Designing a nanobody against a Rhodospirillaceae toxin

How does a protein grip a surface that is both oily and charged? This largely helical site, on a toxin from a Rhodospirillaceae bacterium, mixes leucines, valines and alanines with basic and acidic side chains. A binder must cover the hydrocarbon while leaving the charges either a partner or access to water. All structures and outcomes here come from computation, not from experiment.

Target sequence: MPKFSLSKQAKSDVLNIARYTLDQFGVKQARSYHNDMDECFMGLSENPKLGKCIDYIRKGYRQYNHKSHIIFYKIEEPGIFIIRVLHKSADVLLHL

Starting nanobody: QVQLVESGGGLVQPGGSLRLSCAASGSTDGIVLMGWYRQAPGEQRESVASMITTGKARYADSVKGRFTISRDNAKNTVALQMNSLKPEDTAVYYCHAVRVTYTSFREYWGQGTQVTVSS

A model of the two together, with the target as the first chain:
Amino acid sequence: MPKFSLSKQAKSDVLNIARYTLDQFGVKQARSYHNDMDECFMGLSENPKLGKCIDYIRKGYRQYNHKSHIIFYKIEEPGIFIIRVLHKSADVLLHL
Amino acid sequence: QVQLVESGGGLVQPGGSLRLSCAASGSTDGIVLMGWYRQAPGEQRESVASMITTGKARYADSVKGRFTISRDNAKNTVALQMNSLKPEDTAVYYCHAVRVTYTSFREYWGQGTQVTVSS
């Protein structure tokens, strides 16, 4: 069964995104964004090669754009390991 | 599971004050927002005030300047100080919490406490 797990930093990223979206857009929009992100993680676990290879930054890493964020992950059978979830304006080299 | 217990409702004259309190118990790790909604008879439930764990508060326009929300994150309690009460504030007030993990987003509601503002 495909599955996903998150690094300690990625778990914090998701919680911070939830706090930000609750603050800026309210509960309904924050719930929708959080649920969409969870569905995205599951979708990537089911088809891990959807994300773009970014070996030039870190060998084995992939990135996938999801709305305002970029999901950084690597393939770990039977699914994926999510490394970070960063806002698309973030400096990737500083936070990876 | 999170359980929310409200207290502090009652009957008050226009211009008076009440303080509502709510305590969260159970699996309180991951509560990121606590706040208050209210529902008057025949109306939809509406947000009154909320506070995220960083302390930022938001208020409905109708209560700004009159109501103040506060939290004790260590005790997982939230309070609503309601000043300059008007008959229009009459409603059942519900404590509300949002608990988030990386795999779930859950809302929890208290039983509600009646606030009546009447001469």

Residues are numbered sequentially along each chain, not by an antibody scheme. Replacements are always in the nanobody. Each mutant is built from and compared with the reference, the best design so far, which is initially the starting nanobody.

1. What happens if Arg58, in CDR2, goes to Ser? Result: predicted binding is essentially unchanged, and the reference stays. Arginine forms a salt bridge with the toxin's Asp23 and a hydrogen bond to its backbone. Serine makes no lasting contact, and the nanobody's Thr53 also loses its hydrogen bond to the target's Arg19. These polar links apparently add little, perhaps because water competes for them.

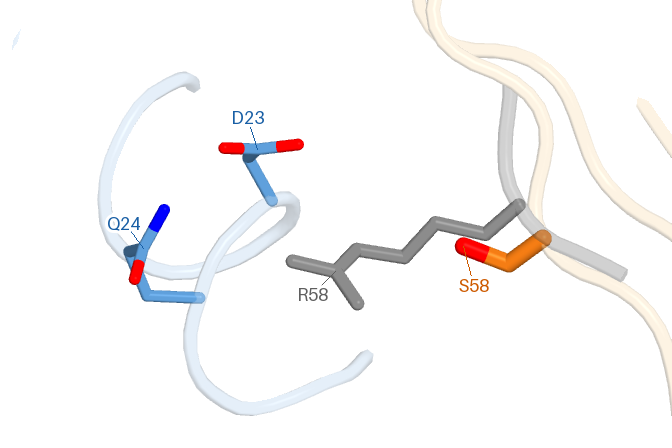
Arg58 to Ser near target Asp23 and Gln24, with the old side chain gray, the new one orange and target residues blue. Here and below, any dashes link polar atoms that lie close in one sampled model; a bond that most other predictions lack is treated as absent in the text.

2. What about Val32 to Thr in CDR1, with Phe105 to Asp in CDR3? Result: the mutant is far less likely to bind, by the model. Val32 rests against the toxin's Arg19 and Leu22, while Phe105 lies among its Leu22, Val27, Ala30, Arg31 and His34. The mutant cannot be placed with confidence. Putting a carboxylate on that mostly oily surface is probably costly, though the two replacements are not separated.

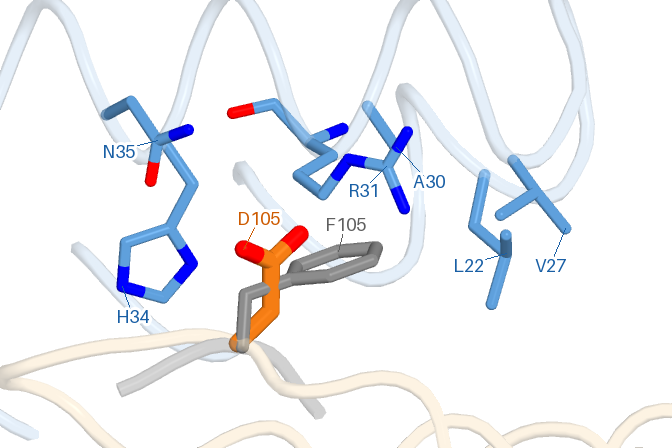
Phe105 to Asp, with target Leu22, Val27, Ala30, Arg31, His34 and Asn35.

3. How does CDR3 take Val100 to Ile and Ser104 to Thr, each adding a carbon? Result: the pair is computed to be unfavorable. Ile100 keeps valine's contacts with target Leu15 and Ala18 but loses His34, which Thr104 now engages through a backbone hydrogen bond where serine only grazed it. The nanobody's Tyr102 and Glu107 lose some packing, and Arg58 its salt bridge. The added bulk may unsettle the loop.

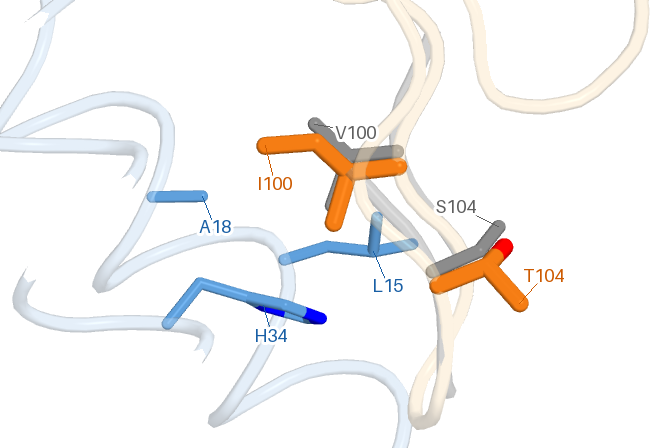
Val100 to Ile and Ser104 to Thr, with target Leu15, Ala18 and His34.

4. What follows from Lys56 to Arg in CDR2 and Val98 to Pro in CDR3? Result: this is expected to be a weaker binder. Arg56 preserves the salt bridge to target Asp23 but not lysine's packing against it. Pro98 only brushes target Leu22 and Val27, whereas valine sat against Val27, as the nanobody's His96 now does. Thr53 and Val100 of the nanobody also lose contacts. Proline may distort the loop, but either replacement could be responsible.

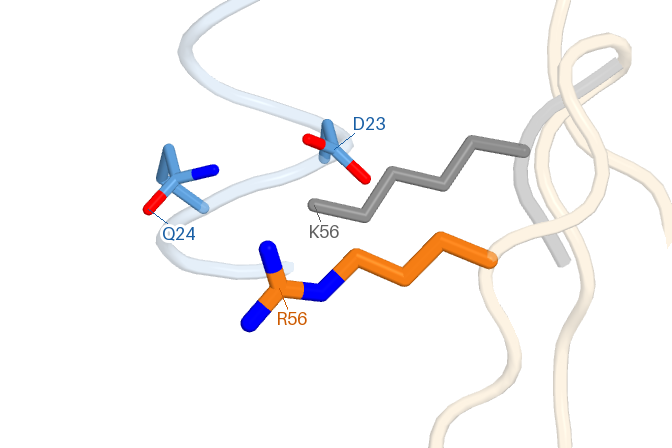
Lys56 to Arg, with target Asp23 and Gln24.

5. What do Leu33 to Val in CDR1 and Tyr102 to Leu in CDR3 do? Result: they are expected to reduce affinity. Val33 meets the toxin's Leu22 just as leucine did. Tyr102 spans the toxin's Leu6, Lys11 and Val14, and Leu102 falls short of Leu6. That shorter reach is a plausible cause, although it is not tested alone.

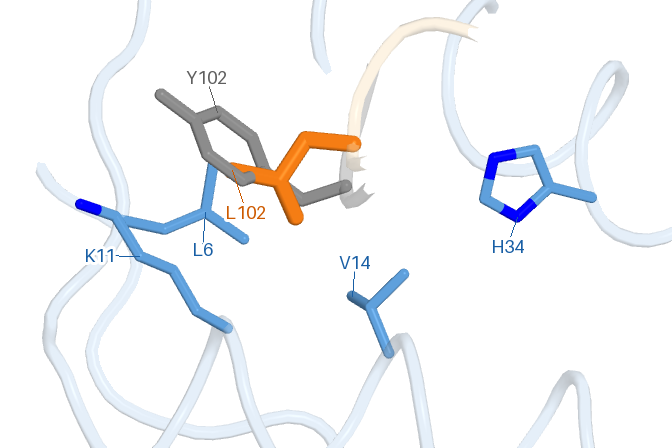
Tyr102 to Leu, with target Leu6, Lys11, Val14 and His34.

6. And Ile52 to Leu in CDR2, with Thr103 to Asn in CDR3? Result: the mutant is expected to be a stronger binder and becomes the reference, carrying both replacements forward. Leu52 leans on target Asp23 as isoleucine did. Asn103 skims target His34, where threonine skimmed His34 and Asp38. Such similar contacts do not explain the gain.

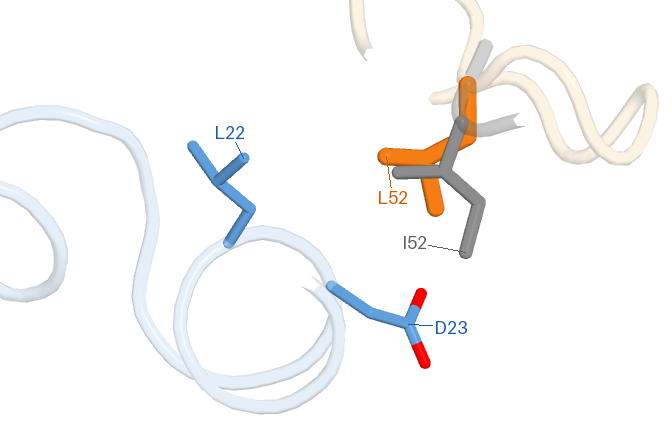
Ile52 to Leu, with target Leu22 and Asp23.

7. How do Leu52 to Phe and Tyr102 to His compare? Result: the model finds binding about as likely as before, so neither is kept. Phe52 adds target Leu22 to its contact with Asp23, and the nanobody's Arg58 and Val98 gain packing. His102 holds target Leu6 and Lys11 but lets go of Val14. A smaller aromatic ring may suffice here, or gains and losses may cancel.

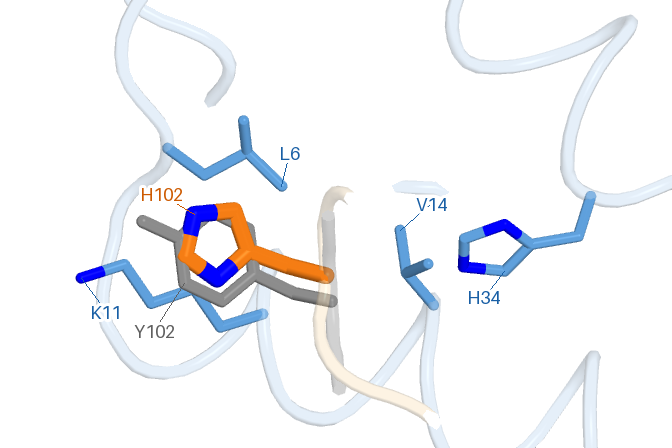
Tyr102 to His, with target Leu6, Lys11, Val14 and His34.

8. What comes of Lys56 to Asn with Phe105 to Leu? Result: the combination is computed to be strongly unfavorable. Asn56 trades the salt bridge and packing at target Asp23 for a hydrogen bond. Leu105 retains target Ala30, Arg31 and His34 but misses Leu22 and Val27, although the nanobody's Val98 picks up Leu22. This mutant alone cannot tell us which loss matters.

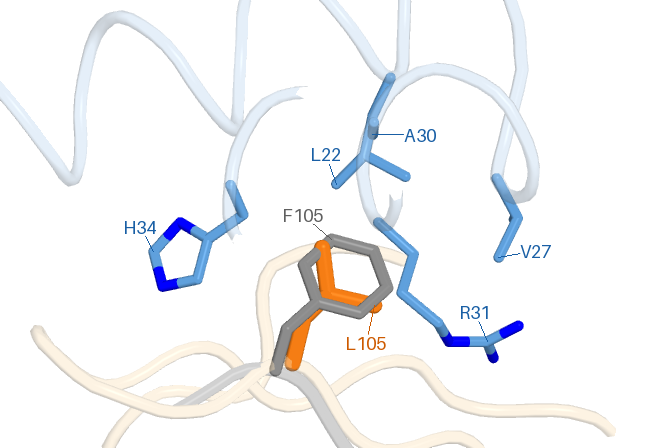
Phe105 to Leu, with target Leu22, Val27, Ala30, Arg31 and His34.

9. What does Phe105 to Leu do by itself? Result: it is expected to reduce affinity sharply. Target Leu22 and Val27 again lie beyond its reach. The nanobody's Val98 gains Leu22, and its Tyr102 and Ser104 gain backbone hydrogen bonds with target His34, without making up the difference. Being hydrophobic is evidently not enough, and the breadth of the flat ring probably matters.

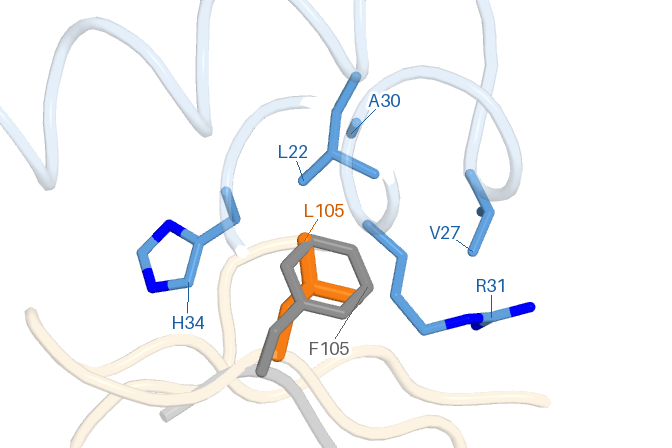
Phe105 to Leu alone, with target Leu22, Val27, Ala30, Arg31 and His34.

10. Suppose Arg58 goes to Tyr and Tyr102 to Lys? Result: by the model, binding becomes much less likely. Tyr58 replaces the salt bridge to target Asp23 with packing and a hydrogen bond. Lys102 leaves the tyrosine's patch and only grazes target Phe4 and Asp38. The nanobody shifts, and its Val98 and Glu107 come off target Val27, so the disturbance extends beyond the replaced residues.

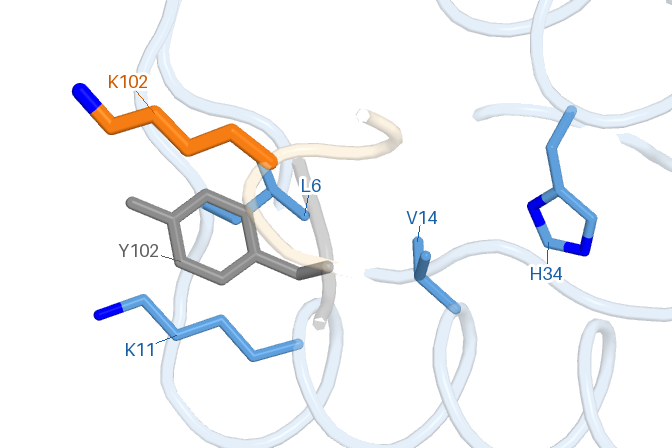
Tyr102 to Lys, with target Leu6, Lys11, Val14 and His34.

11. What of Val98 to Ala together with Ser104 to Thr? Result: the pair is computed to be neutral, and the reference stands. Ala98 gives up the contact with target Val27, and Thr104, like serine, hardly meets target His34. Valine's packing therefore seems dispensable. Tolerance of Thr104 here also points toward Ile100 in mutant 3, without proving it responsible.

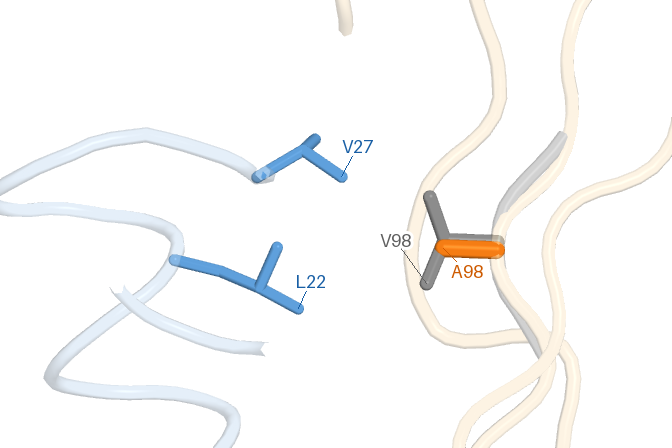
Val98 to Ala, with target Leu22 and Val27.

12. What if Leu52 returns to Ile while Phe105 goes to Asn? Result: a far weaker binder is expected. No reliable bound arrangement emerges, so the old contacts with target Asp23 and the patch around Val27 have no counterpart to inspect. The starting nanobody accommodates Ile52, which makes the small polar amide the likelier cause.

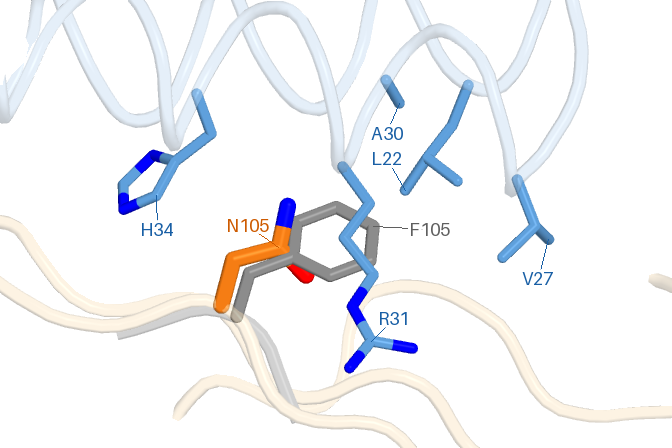
Phe105 to Asn, with target Leu22, Val27, Ala30, Arg31 and His34.

13. How does Thr101 to Asp fare alongside Phe105 to Gln? Result: the predicted chance of binding falls steeply. In the reference, Thr101 makes a backbone hydrogen bond with target His34, which the Phe105 ring also touches. The mutant's placement is too uncertain to interpret. Losing the ring could account for this, so we learn little about Asp101.

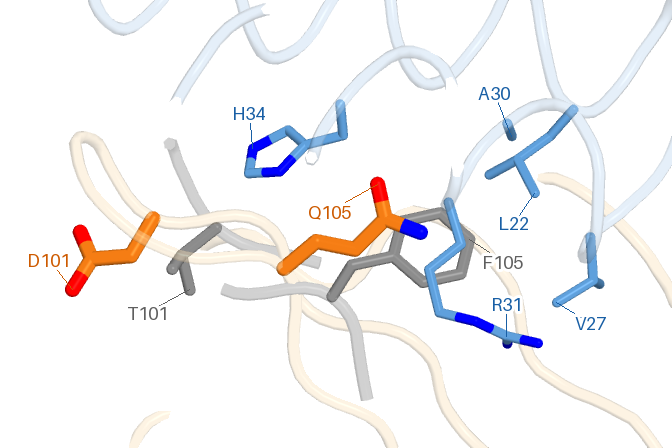
Phe105 to Gln and Thr101 to Asp, with target Leu22, Val27, Ala30, Arg31 and His34.

14. What is the effect of Tyr102 to Asn alone? Result: it is computed to be unfavorable. Asparagine keeps target Lys11 but loses Leu6 and Val14, and the nanobody's Thr101 loses its backbone hydrogen bond to target His34. A short amide presumably cannot cover the hydrocarbon that an aromatic ring reaches.

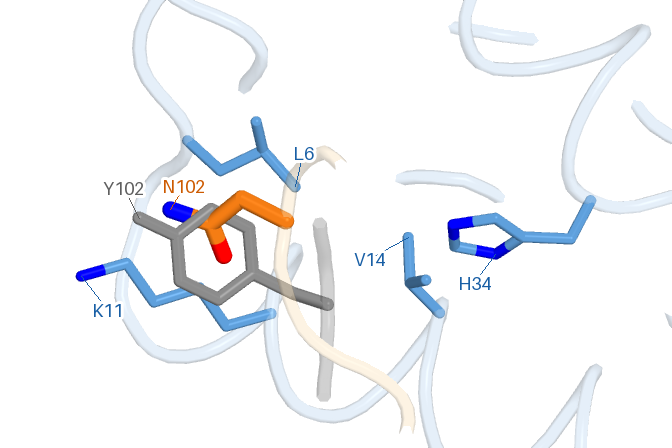
Tyr102 to Asn, with target Leu6, Lys11, Val14 and His34.

15. What happens with Lys56 to Ser and Arg58 to Asn? Result: they are expected to enhance affinity, and both enter the new reference. The salt bridges to target Asp23 disappear, leaving a hydrogen bond from Ser56 and a light touch from Asn58. Why might that help? Long side chains lose freedom on binding, and the toxin's nearby Arg19 may disfavor positive neighbors. These are inferences, and the credit belongs to the pair.

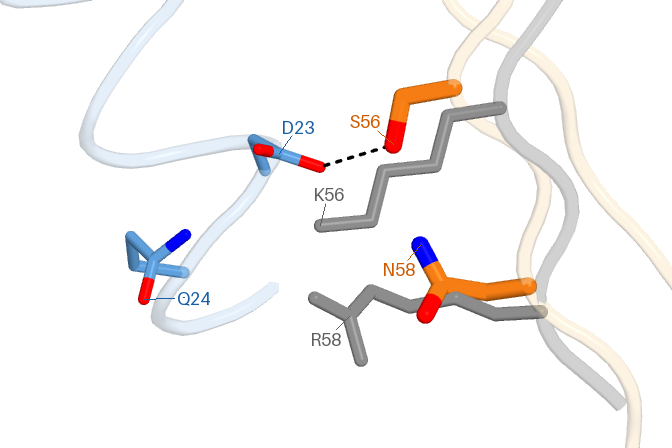
Lys56 to Ser and Arg58 to Asn, with target Asp23 and Gln24.

16. What about Ser56 to Glu with Val100 to Trp? Result: this mutant is expected to be a much weaker binder. Glu56 loses the hydrogen bond to target Asp23, a like charge. Trp100 leaves target Leu15 for Ala18, Leu22, Ala30 and His34. Meanwhile the nanobody's Phe105 loses Leu22, its Tyr102 loses Val14, and its Val32 moves from Arg19 to Leu22. Crowding and charge repulsion may both contribute.

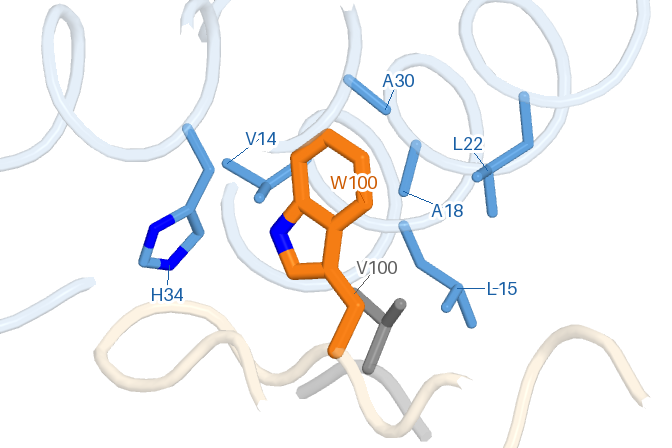
Val100 to Trp, with target Val14, Leu15, Ala18, Leu22, Ala30 and His34.

17. What does Thr53 to Asp do in CDR2? Result: it is computed to be favorable and is carried into the reference. Threonine has no stable contact by this stage, whereas aspartate forms a salt bridge with the toxin's Arg19. The nanobody's Leu52 also settles against Arg19, and Asn58 gains a hydrogen bond to target Asp23. The charge pair probably helps seat the whole loop.

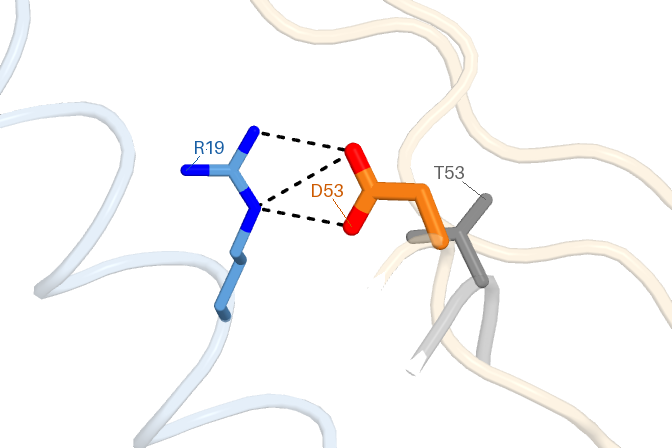
Thr53 to Asp, with target Arg19.

18. How does Glu107 to Asn, in CDR3, compare? Result: expected affinity holds about level, and Glu107 stays. Glutamate lies against target Val27 and forms a salt bridge with Arg31, while asparagine only grazes both. Here is a charge pair that seems to contribute little overall.

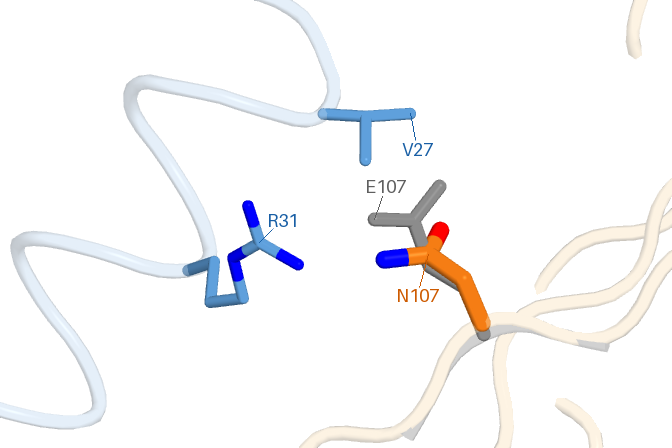
Glu107 to Asn, with target Val27 and Arg31.

19. What does Tyr102 to Lys do on its own? Result: the mutant is less likely to bind, by the model, and is not kept. Lysine only skims target Leu6, Lys11 and Val14. The nanobody's Thr101 loses its hydrogen bond to His34 and Val32 its contact with Arg19, though His96 gains target Val27. A flexible chain likely covers this patch poorly, and it brings a positive charge near the toxin's Lys11.

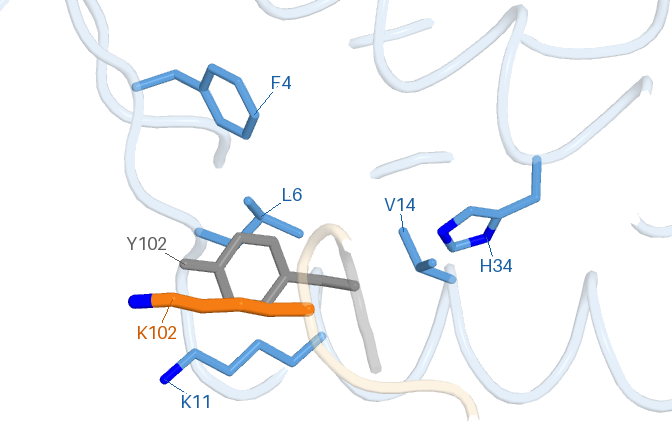
Tyr102 to Lys, with target Phe4, Leu6, Lys11, Val14 and His34.

The best design overall is mutant 17, which carries Ile52 to Leu, Thr53 to Asp, Lys56 to Ser, Arg58 to Asn and Thr103 to Asn. It is expected to be a much stronger binder than the starting nanobody, and its interface is predicted with confidence.

Final nanobody: QVQLVESGGGLVQPGGSLRLSCAASGSTDGIVLMGWYRQAPGEQRESVASMLDTGSANYADSVKGRFTISRDNAKNTVALQMNSLKPEDTAVYYCHAVRVTYNSFREYWGQGTQVTVSS

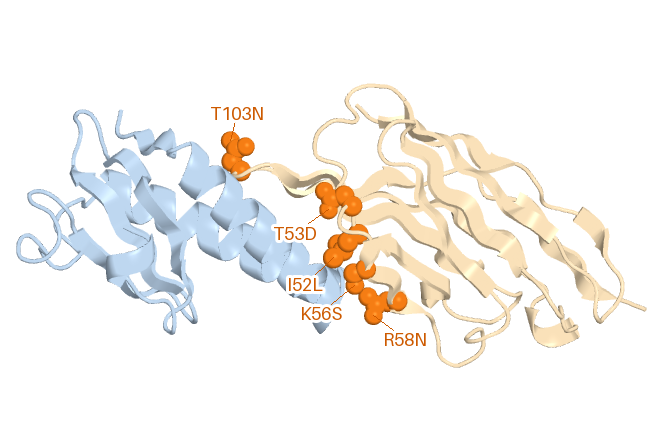
The whole final complex, with the target pale blue, the nanobody pale orange and the side chains that differ from the start as orange spheres.

So what does this toxin want from a binder? The predictions favor aromatic rings in CDR3: above all Phe105, against target Val27, Ala30, Arg31 and His34, and then Tyr102, across target Leu6, Lys11 and Val14. Between them, they favor keeping the compact Val100, though larger residues were tried only alongside other replacements. In CDR2 they favor Asp53 facing target Arg19, and the small neutral pair Ser56 and Asn58 at target Asp23. Leu52 and Asn103 are favored together, for reasons the contacts leave unclear.

The predictions argue against leucine or polar residues at nanobody position 105 and against asparagine or lysine at 102, and less certainly against bulk at 100 or an acid at 56. The nanobody's Val98 and Glu107 appear more forgiving. A salt bridge is no guarantee of predicted gain: the one to target Arg19 helps, while those to Asp23 and Arg31 can be given up.